# Side-chain replacements in an antibody Fv designed against an InsJ-like protein

The target is the insertion element IS150 protein InsJ-like helix-turn-helix domain-containing protein from Bacillota.

Target sequence: MIDMIQKQNILLSYYREGKSQREIEAMTGIARKTISKYIREYEQWRQEVEMSEKHSDIGELIQAIVEAPTYRWT

Starting Fv, numbered sequentially along each chain: VH: EVQLVESGGGLVQPGGSLRLSCAASGFTSSNLFMHWVRQAPGQGLEWVAYIDSPFGIISYADSVKGRFTISADTSKNTAYLQMNSLRAEDTAVYYCARDLVYTYGGRLYQALRYWGQGTLVTVSS VL: DIQMTQSPSSLSASVGDRVTITCRASQSIGNGLAWYQQKPGKAPKLLIYSASRLQSGVPSRFSGSRSGTDFTLTISSLQPEDFATYYCQQGIFRRLWLTFGQGTKVEIK

A model of the two together, with the target as the first chain:
């Protein structure tokens, strides 16, 4: 949950507000490596949704992104 | 059999408002990754707005910023375009379309795979 | 701020002709170029994405290519159903906005 909220705020800053990863790092104190990871995970998810469109459930895909290998919860 | 159906077009005076709807069906996911694209009479295509409903990621063309608002209701599989402060130059057929996201060389791109039939908005005194 | 310049604006051709339409991006768009066909009174239809990949159900007489920022749609042997207006479109995901070329009308004659 905390990671999901943090991810959403980073993604909104990056895409909606057009902020650079460096600007987001300065504003939030979150390491640029972590920001880059969240952006990459979101873009991978968009790809996976497109590739598995016929059988994907959005709730299951959002859950999988939140549970990416660098953090754990079900 | 994917289907997108626009509605809500009509005749409106300058300065007026309209809300367009785009009802989606036939997709396996409840995601709404929707664009609005308009085409003035005898003119080309002009992109208007985009929404990613799961994350609330939104983008607008400069020509409509501050006047138009895109939104989505995933429980109804419907995206909306609220159009305020309408001008004569907003007269167009408005299409909704669902994106196709693809990768090349490690980068992401968008195209528009599925389109609705369009709804006409006429802004005239 | 990416401009997409299509040429020609229109052309006349006969059934069986080879038709070439070009689209130039004002800056690098990578492979983020799509082509659409639109007939009067109808919605656009996706033909090609990623510069050269045919959308499912599109006839093989359609092809696309890229050279730097120059993109080409080719119809190898024009058919009666191909008389339409064609649009190119850039769609770099990072920017979340799309830009269309102004269109190329392909007319019979």
């Amino acid at each position: 949950m905390i990671d999901m909220i943090q991810k959403q705020n980073i993604l909104l800053s990056y895409y909606r507000e057009g902020k650079s990863q460096r600007e987001i790092e300065a504003m939030t104190g979150i390491a640029r490596k972590t920001i880059s990871k969240y952006i990459r995970e979101y873009e991978q998810w968009r790809q996976e949704v497109e590739m598995s469109e016929k059988h994907s459930d959005i709730g299951e895909l959002i859950q999988a992104i939140v549970e990416a290998p660098t953090y754990r919860w079900t | 059999e994917v289907q997108l159906v626009e509605s809500g077009g009509g005749l409106v005076q300058p300065g007026g408002s309209l809300r367009l709807s785009c009802a989606a069906s036939g997709f396996t996911s409840s995601n709404l990754f929707m664009h609005w694209v308009r085409q003035a009479p005898g003119q080309g295509l002009e992109w208007v707005a985009y929404i990613d409903s799961p994350f609330g990621i939104i983008s607008y063309a400069d020509s409509v910023k501050g006047r138009f608002t895109i939104s989505a209701d995933t429980s109804k599989n419907t995206a909306y375009l609220q159009m305020n402060s309408l001008r004569a130059e907003d007269t167009a057929v408005y299409y909704c379309a669902r994106d196709l996201v693809y990768t090349y060389g490690g980068r992401l791109y968008q195209a528009l795979r599925y389109w609705g039939q369009g709804t006409l908005v006429t802004v005239s005194s | 701020d990416i401009q997409m310049t299509q040429s020609p604006s229109s052309l006349s051709a006969s059934v069986g002709d080879r038709v070439t339409i070009t689209c130039r991006a004002s800056q690098s768009i990578g492979n983020g170029l799509a082509w659409y066909q639109q007939k009067p009174g109808k919605a656009p239809k996706l033909l090609i994405y990623s510069a050269s990949r045919l959308q499912s159900g599109v006839p093989s007489r359609f092809s696309g290519s890229r050279s730097g920022t120059d993109f080409t749609l080719t119809i190898s042997s024009l058919q009666p159903e191909d008389f339409a207006t064609y649009y190119c479109q850039q769609g770099i995901f990072r920017r979340l906005w799309l830009t269309f070329g102004q269109g190329t009308k392909v007319e019979i004659k």

Every structure and binding effect described here is a computational prediction, not a measurement.

## Heavy D99N

Compared with the parent (the best design so far, here the starting Fv), the mutant carrying heavy D99N shows essentially no change in predicted affinity. In CDR-H3, the salt bridge to target R46 becomes a hydrogen bond, which suggests that a neutral polar partner can also serve this arginine. The replacement is not kept.

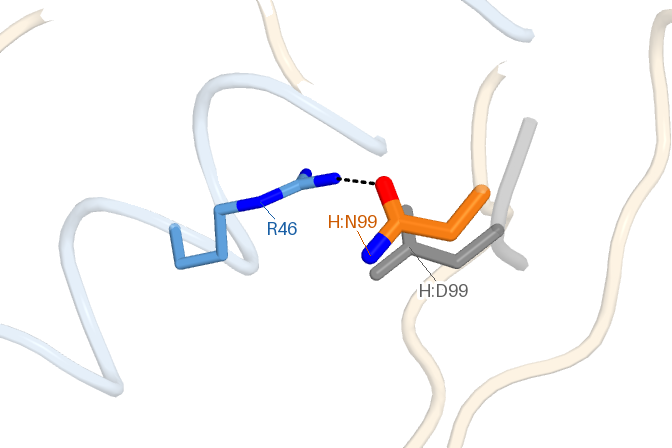
Heavy D99N beside target R46, with the old side chain gray, the new one orange and target residues blue. Here and below, any dashes link polar atoms that lie close in one sampled model; the discussion ignores those that don't recur across predictions.

## Light F93Y

Per the model, light F93Y does not appreciably alter affinity. Either ring at this CDR-L3 position rests against target Y15 and Y42. Tyrosine adds a hydrogen bond to Y42, which may only repay the cost of removing its hydroxyl from water. The parent retains phenylalanine.

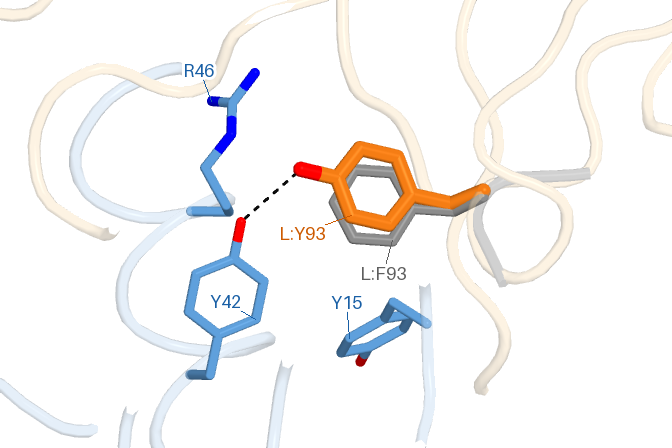
Light F93Y near target Y15, Y42 and R46, with the parent laid onto the new pose.

## Heavy P54A/I57L

The modelled interaction between the target and the heavy P54A/I57L mutant benefits. Both positions lie in CDR-H2. Alanine keeps the contact that proline makes with target W45, while leucine stays against target Y42 and trades Y15 for L11 and L12. In CDR-H1, heavy F27, T28 and S29 form new contacts with target E53, although heavy L100 and R113 release target E50.

Leucine may fit the aliphatic face of the target helix better, or removing proline may relax the loop; the two effects cannot be separated. This mutant becomes the parent.

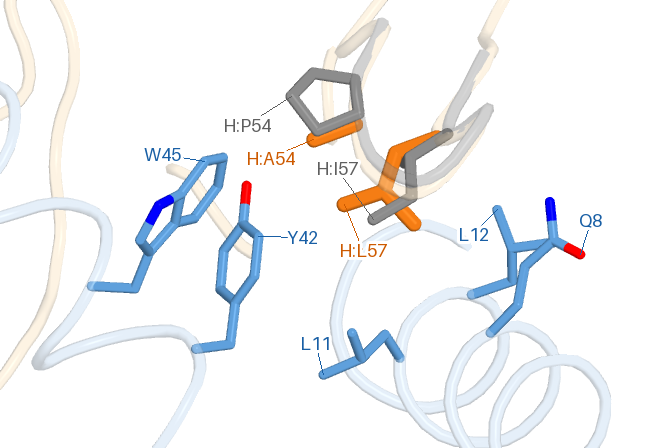
Heavy P54A/I57L among target Q8, L11, L12, Y42 and W45, with the previous parent superimposed on the new pose.

## Heavy R98S/T103R

Introducing heavy R98S/T103R is expected to leave binding about where it was. In CDR-H3, serine gives up the salt bridge to target E53, while the new arginine keeps threonine's contact with target Q47 and adds a hydrogen bond to it. The pose shifts, and heavy L100 and R113 return to target E50. Gains and losses plausibly cancel, and neither replacement is kept.

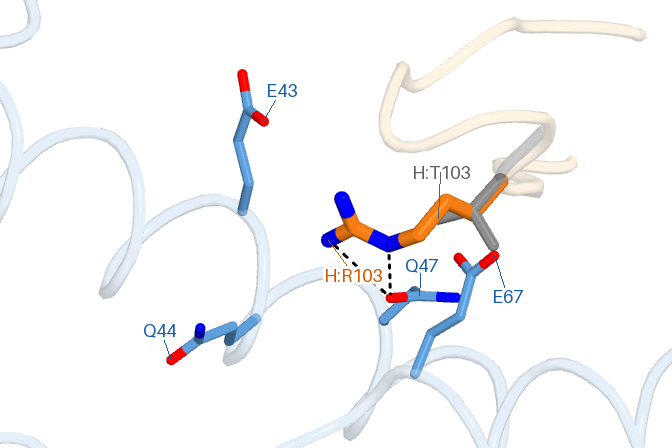
Heavy T103R near target E43, Q44 and Q47, with the parent laid onto the new pose.

## Heavy T28E/light R95D

Once heavy T28E/light R95D is introduced, the Fv becomes a weaker binder in the prediction. Heavy E28 lies against target E53 but lacks the backbone hydrogen bond that threonine makes, and its CDR-H1 neighbours F27 and S29 also let go of E53. In CDR-L3, light D95 loses the main-chain hydrogen bond to target Y15. Repulsion between the glutamates, the lost light-chain bond, or both could be responsible. The parent stands.

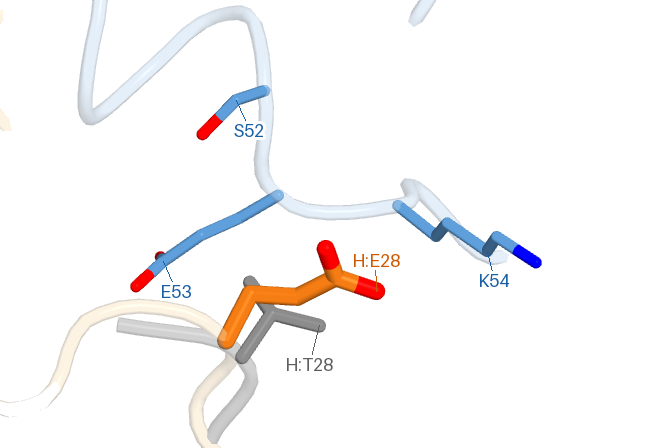
Heavy T28E beside target S52, E53 and K54, with the parent superimposed on the new pose.

## Light R94D

Relative to the parent, the mutant carrying light R94D shows a loss of predicted affinity. The CDR-L3 arginine hydrogen-bonds to the backbone of target Y14, G18 and K19, where a helix runs into a loop, and lies along Y14 and Y15. Aspartate only grazes those tyrosines. Carbonyls exposed at the end of a helix generally welcome a cationic donor, which probably explains why a short acid is a poor substitute. Arginine is retained.

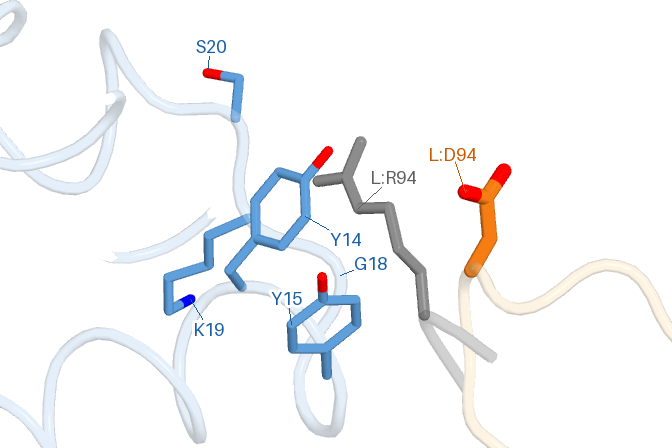
Light R94D facing target Y14, Y15, G18, K19 and S20.

## Heavy F55A/light F93L

According to the model, heavy F55A/light F93L lowers affinity. Heavy F55, in CDR-H2, covers target M4, K7, L11, Y42 and W45, whereas alanine keeps only Y42 and the backbone hydrogen bond to target Q8. Light L93 still meets target Y15 but no longer reaches Y42. Reduced hydrophobic burial is the likely cause, though the share due to each ring is unknown. Both phenylalanines stay in the parent.

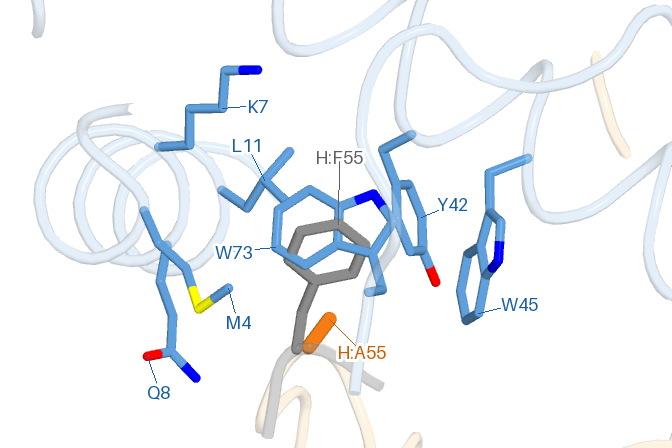
Heavy F55A among target M4, K7, Q8, L11, Y42 and W45.

## Heavy F55W

The computed interaction with the target improves in the heavy F55W mutant. Tryptophan preserves the contacts of phenylalanine and also lies against target Q8. The larger indole seems to fill this largely nonpolar patch more completely, consistent with the earlier loss in the alanine-containing mutant. Since the replacement is made alone, the gain can be assigned to it, and it is carried forward.

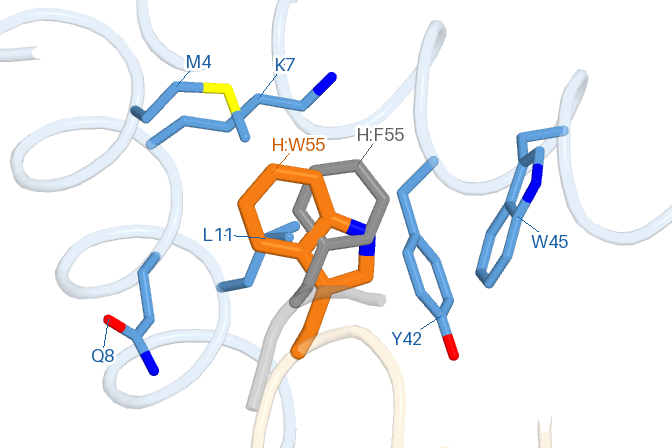
Heavy F55W among target M4, K7, Q8, L11, Y42 and W45.

## Heavy D52E/light R95G

Introducing heavy D52E/light R95G is predicted to raise binding. The longer acid in CDR-H2 keeps the hydrogen bond to target Y42 and now also nestles against Y42 and W45, while nearby heavy L57 picks up target Y15. Light G95 maintains the main-chain bond to Y15, so that bond does not require the arginine side chain. The extra reach of glutamate is a plausible explanation, but glycine's flexibility may also contribute. Both replacements enter the parent.

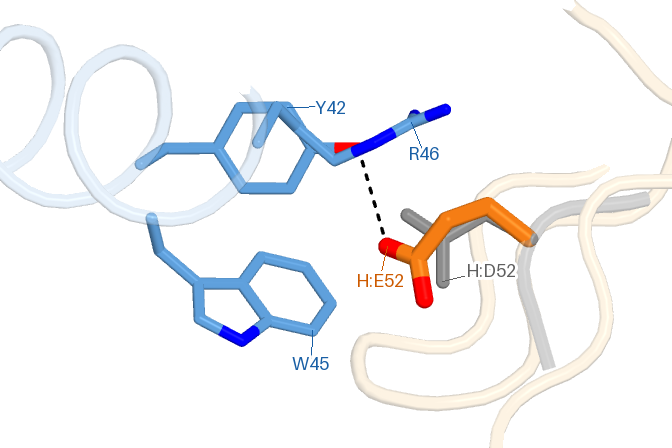
Heavy D52E beside target Y42, W45 and R46.

## Heavy F33K/D99P

With heavy F33K/D99P in place, the Fv is predicted to become a much weaker binder. Heavy F33, in CDR-H1, lies across target W45, R46 and V49; lysine instead pairs with target E48. Proline at heavy 99 abolishes the salt bridge to R46 and makes no lasting contact, and the Fv adopts a different pose. Removing both of these partners of R46 at once probably destabilizes the original arrangement. The mutant is discarded.

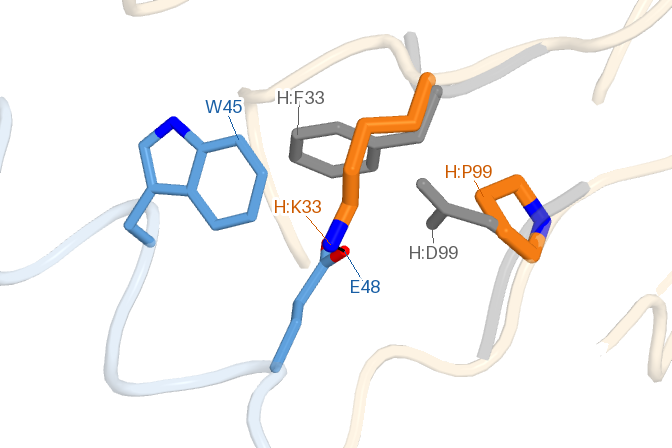
Heavy F33K/D99P with target W45 and E48, the parent being laid onto the new pose.

## Heavy F27M/T103K

In comparison to the parent, the heavy F27M/T103K mutant shows little change in computed affinity. Methionine in CDR-H1 keeps only a glancing contact with target E53, while lysine in CDR-H3 exchanges threonine's contact with target Q47 for a salt bridge to target E43. The new ion pair may be worth little, or may just offset the lost packing. The parent is unchanged.

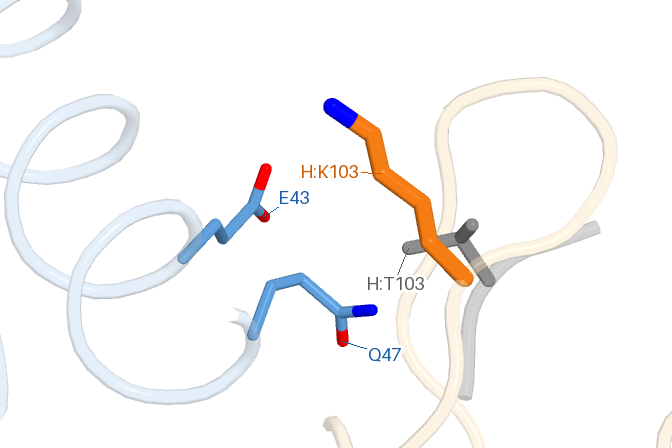
Heavy T103K near target E43 and Q47.

## Heavy D99L/light G95S

Per the model, heavy D99L/light G95S sharply lowers affinity. Leucine removes the close approach of like charges at target E50, but also the salt bridge to target R46, and scarcely reaches either residue. Light S95 loses the main-chain bond to target Y15. The pose shifts, and the hydrogen bond from heavy Y50 to R46 disappears.

Given that asparagine is tolerated at heavy 99 while proline and leucine accompany large losses, R46 appears to need a polar partner there. Both losses involve a second replacement, however, so this remains an inference. Nothing is carried forward from this mutant.

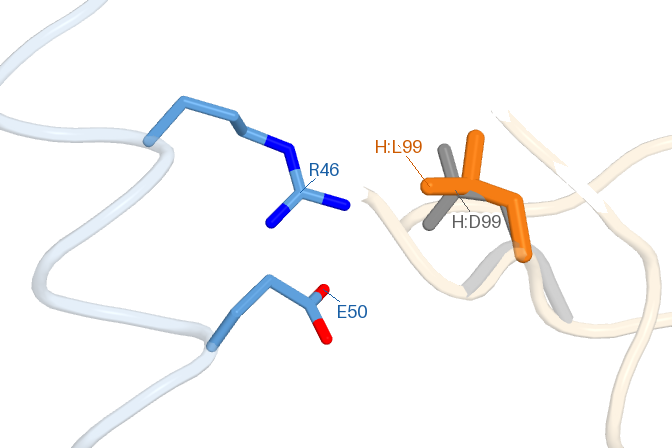
Heavy D99L near target R46 and E50, with the parent superimposed on the new pose.

## Light F93Y in the current parent

The predicted interaction is essentially unaffected when light F93Y is made in the current parent. The ring keeps its contacts with target Y15 and Y42, and tyrosine now hydrogen-bonds to target R46 as well as Y42. Similar outcomes in both backgrounds suggest that the ring matters more than the hydroxyl. Phenylalanine is again retained.

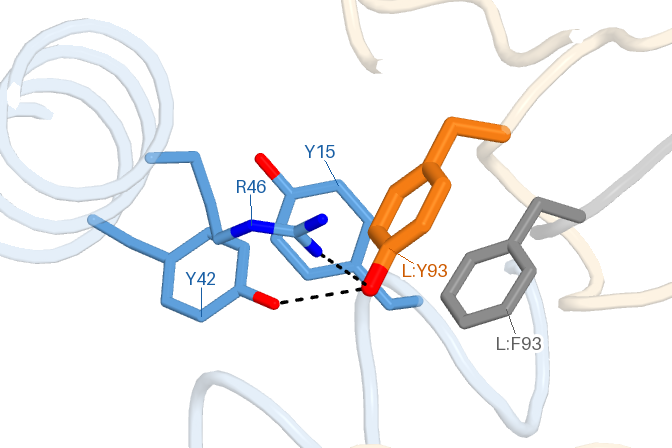
Light F93Y beside target Y15, Y42 and R46.

## Heavy L57Y/light R94S

Introducing heavy L57Y/light R94S is expected to lower binding greatly. Heavy Y57 loses leucine's contact with target L11, and its CDR-H2 neighbours E52 and Y50 disengage from target Y42 and R46, respectively, perhaps through crowding. Light S94 keeps a hydrogen bond to the backbone of target Y14, but loses those to G18 and K19 along with the packing against Y14 and Y15. This echoes light R94D, although either replacement could dominate here. The parent is kept.

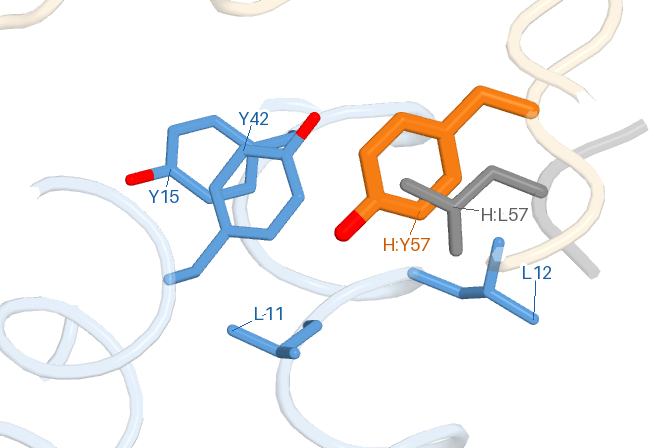
Heavy L57Y among target L11, L12, Y15 and Y42.

## Heavy N31V/L100D

Once heavy N31V/L100D is introduced, the modelled Fv binds more weakly. Valine in CDR-H1 makes fuller contact with target W45 than asparagine does. In CDR-H3, aspartate brings a negative charge against target E50, which leucine only brushes. The surrounding network rearranges: heavy R98 pairs with E50 but approaches target R46, and heavy Y50 loses its hydrogen bond to R46. Electrostatic strain plausibly outweighs any benefit from valine, and the mutant is set aside.

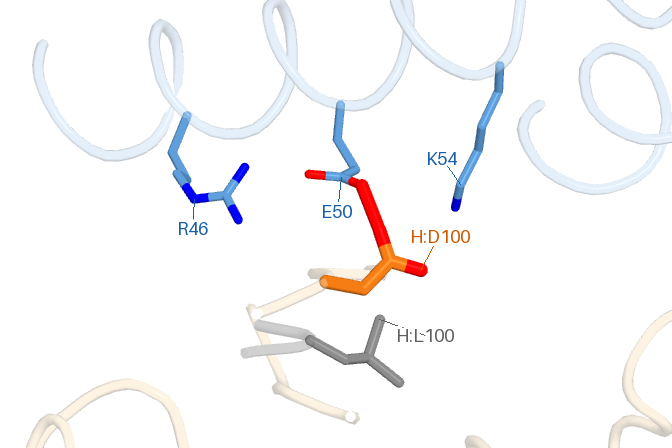
Heavy L100D near target R46, E50 and K54.

## Heavy D52E/P54A/F55W/I57L/light R95G

The best design combines these five replacements and is predicted to bind far better than the starting Fv, with a confidently modelled interface.

Final sequence: VH: EVQLVESGGGLVQPGGSLRLSCAASGFTSSNLFMHWVRQAPGQGLEWVAYIESAWGLISYADSVKGRFTISADTSKNTAYLQMNSLRAEDTAVYYCARDLVYTYGGRLYQALRYWGQGTLVTVSS VL: DIQMTQSPSSLSASVGDRVTITCRASQSIGNGLAWYQQKPGKAPKLLIYSASRLQSGVPSRFSGSRSGTDFTLTISSLQPEDFATYYCQQGIFRGLWLTFGQGTKVEIK

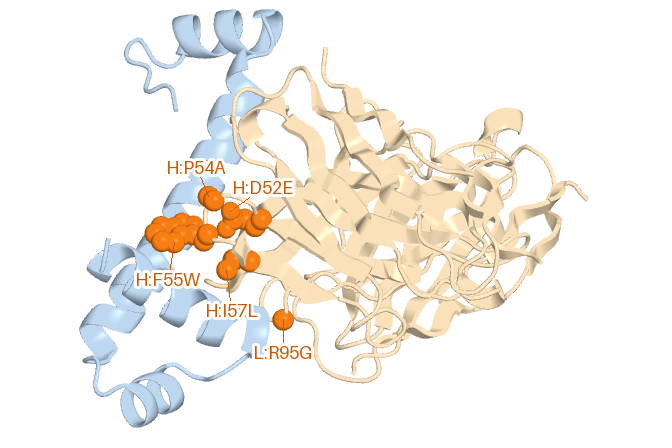
The final complex, with the target pale blue, the binder pale orange and side chains that differ from the start as orange spheres.

The predictions favor broad hydrophobic coverage of target L11, L12, Y15, Y42 and W45. The clearest preference is for a large aromatic at heavy 55. Alanine at heavy 54, leucine at heavy 57 and glutamate at heavy 52 also fit, although each gains only as part of a pair. Rings at heavy 33 and light 93 appear worth preserving, with either phenylalanine or tyrosine serving at the latter.

Among polar contacts, the predictions favor arginine at light 94 for the target backbone at Y14, G18 and K19, and aspartate or asparagine at heavy 99 for target R46. Light 95 seems to need a residue that preserves the main-chain bond to target Y15, as glycine and arginine do. Heavy 103 accepts a basic side chain without evident gain.

The predictions disfavor aspartate at light 94. On the less direct evidence of paired replacements, they also disfavor a small residue at heavy 55, a bulky ring at heavy 57, a nonpolar residue at heavy 99, and acids at heavy 28 or 100, which face target E53 and E50.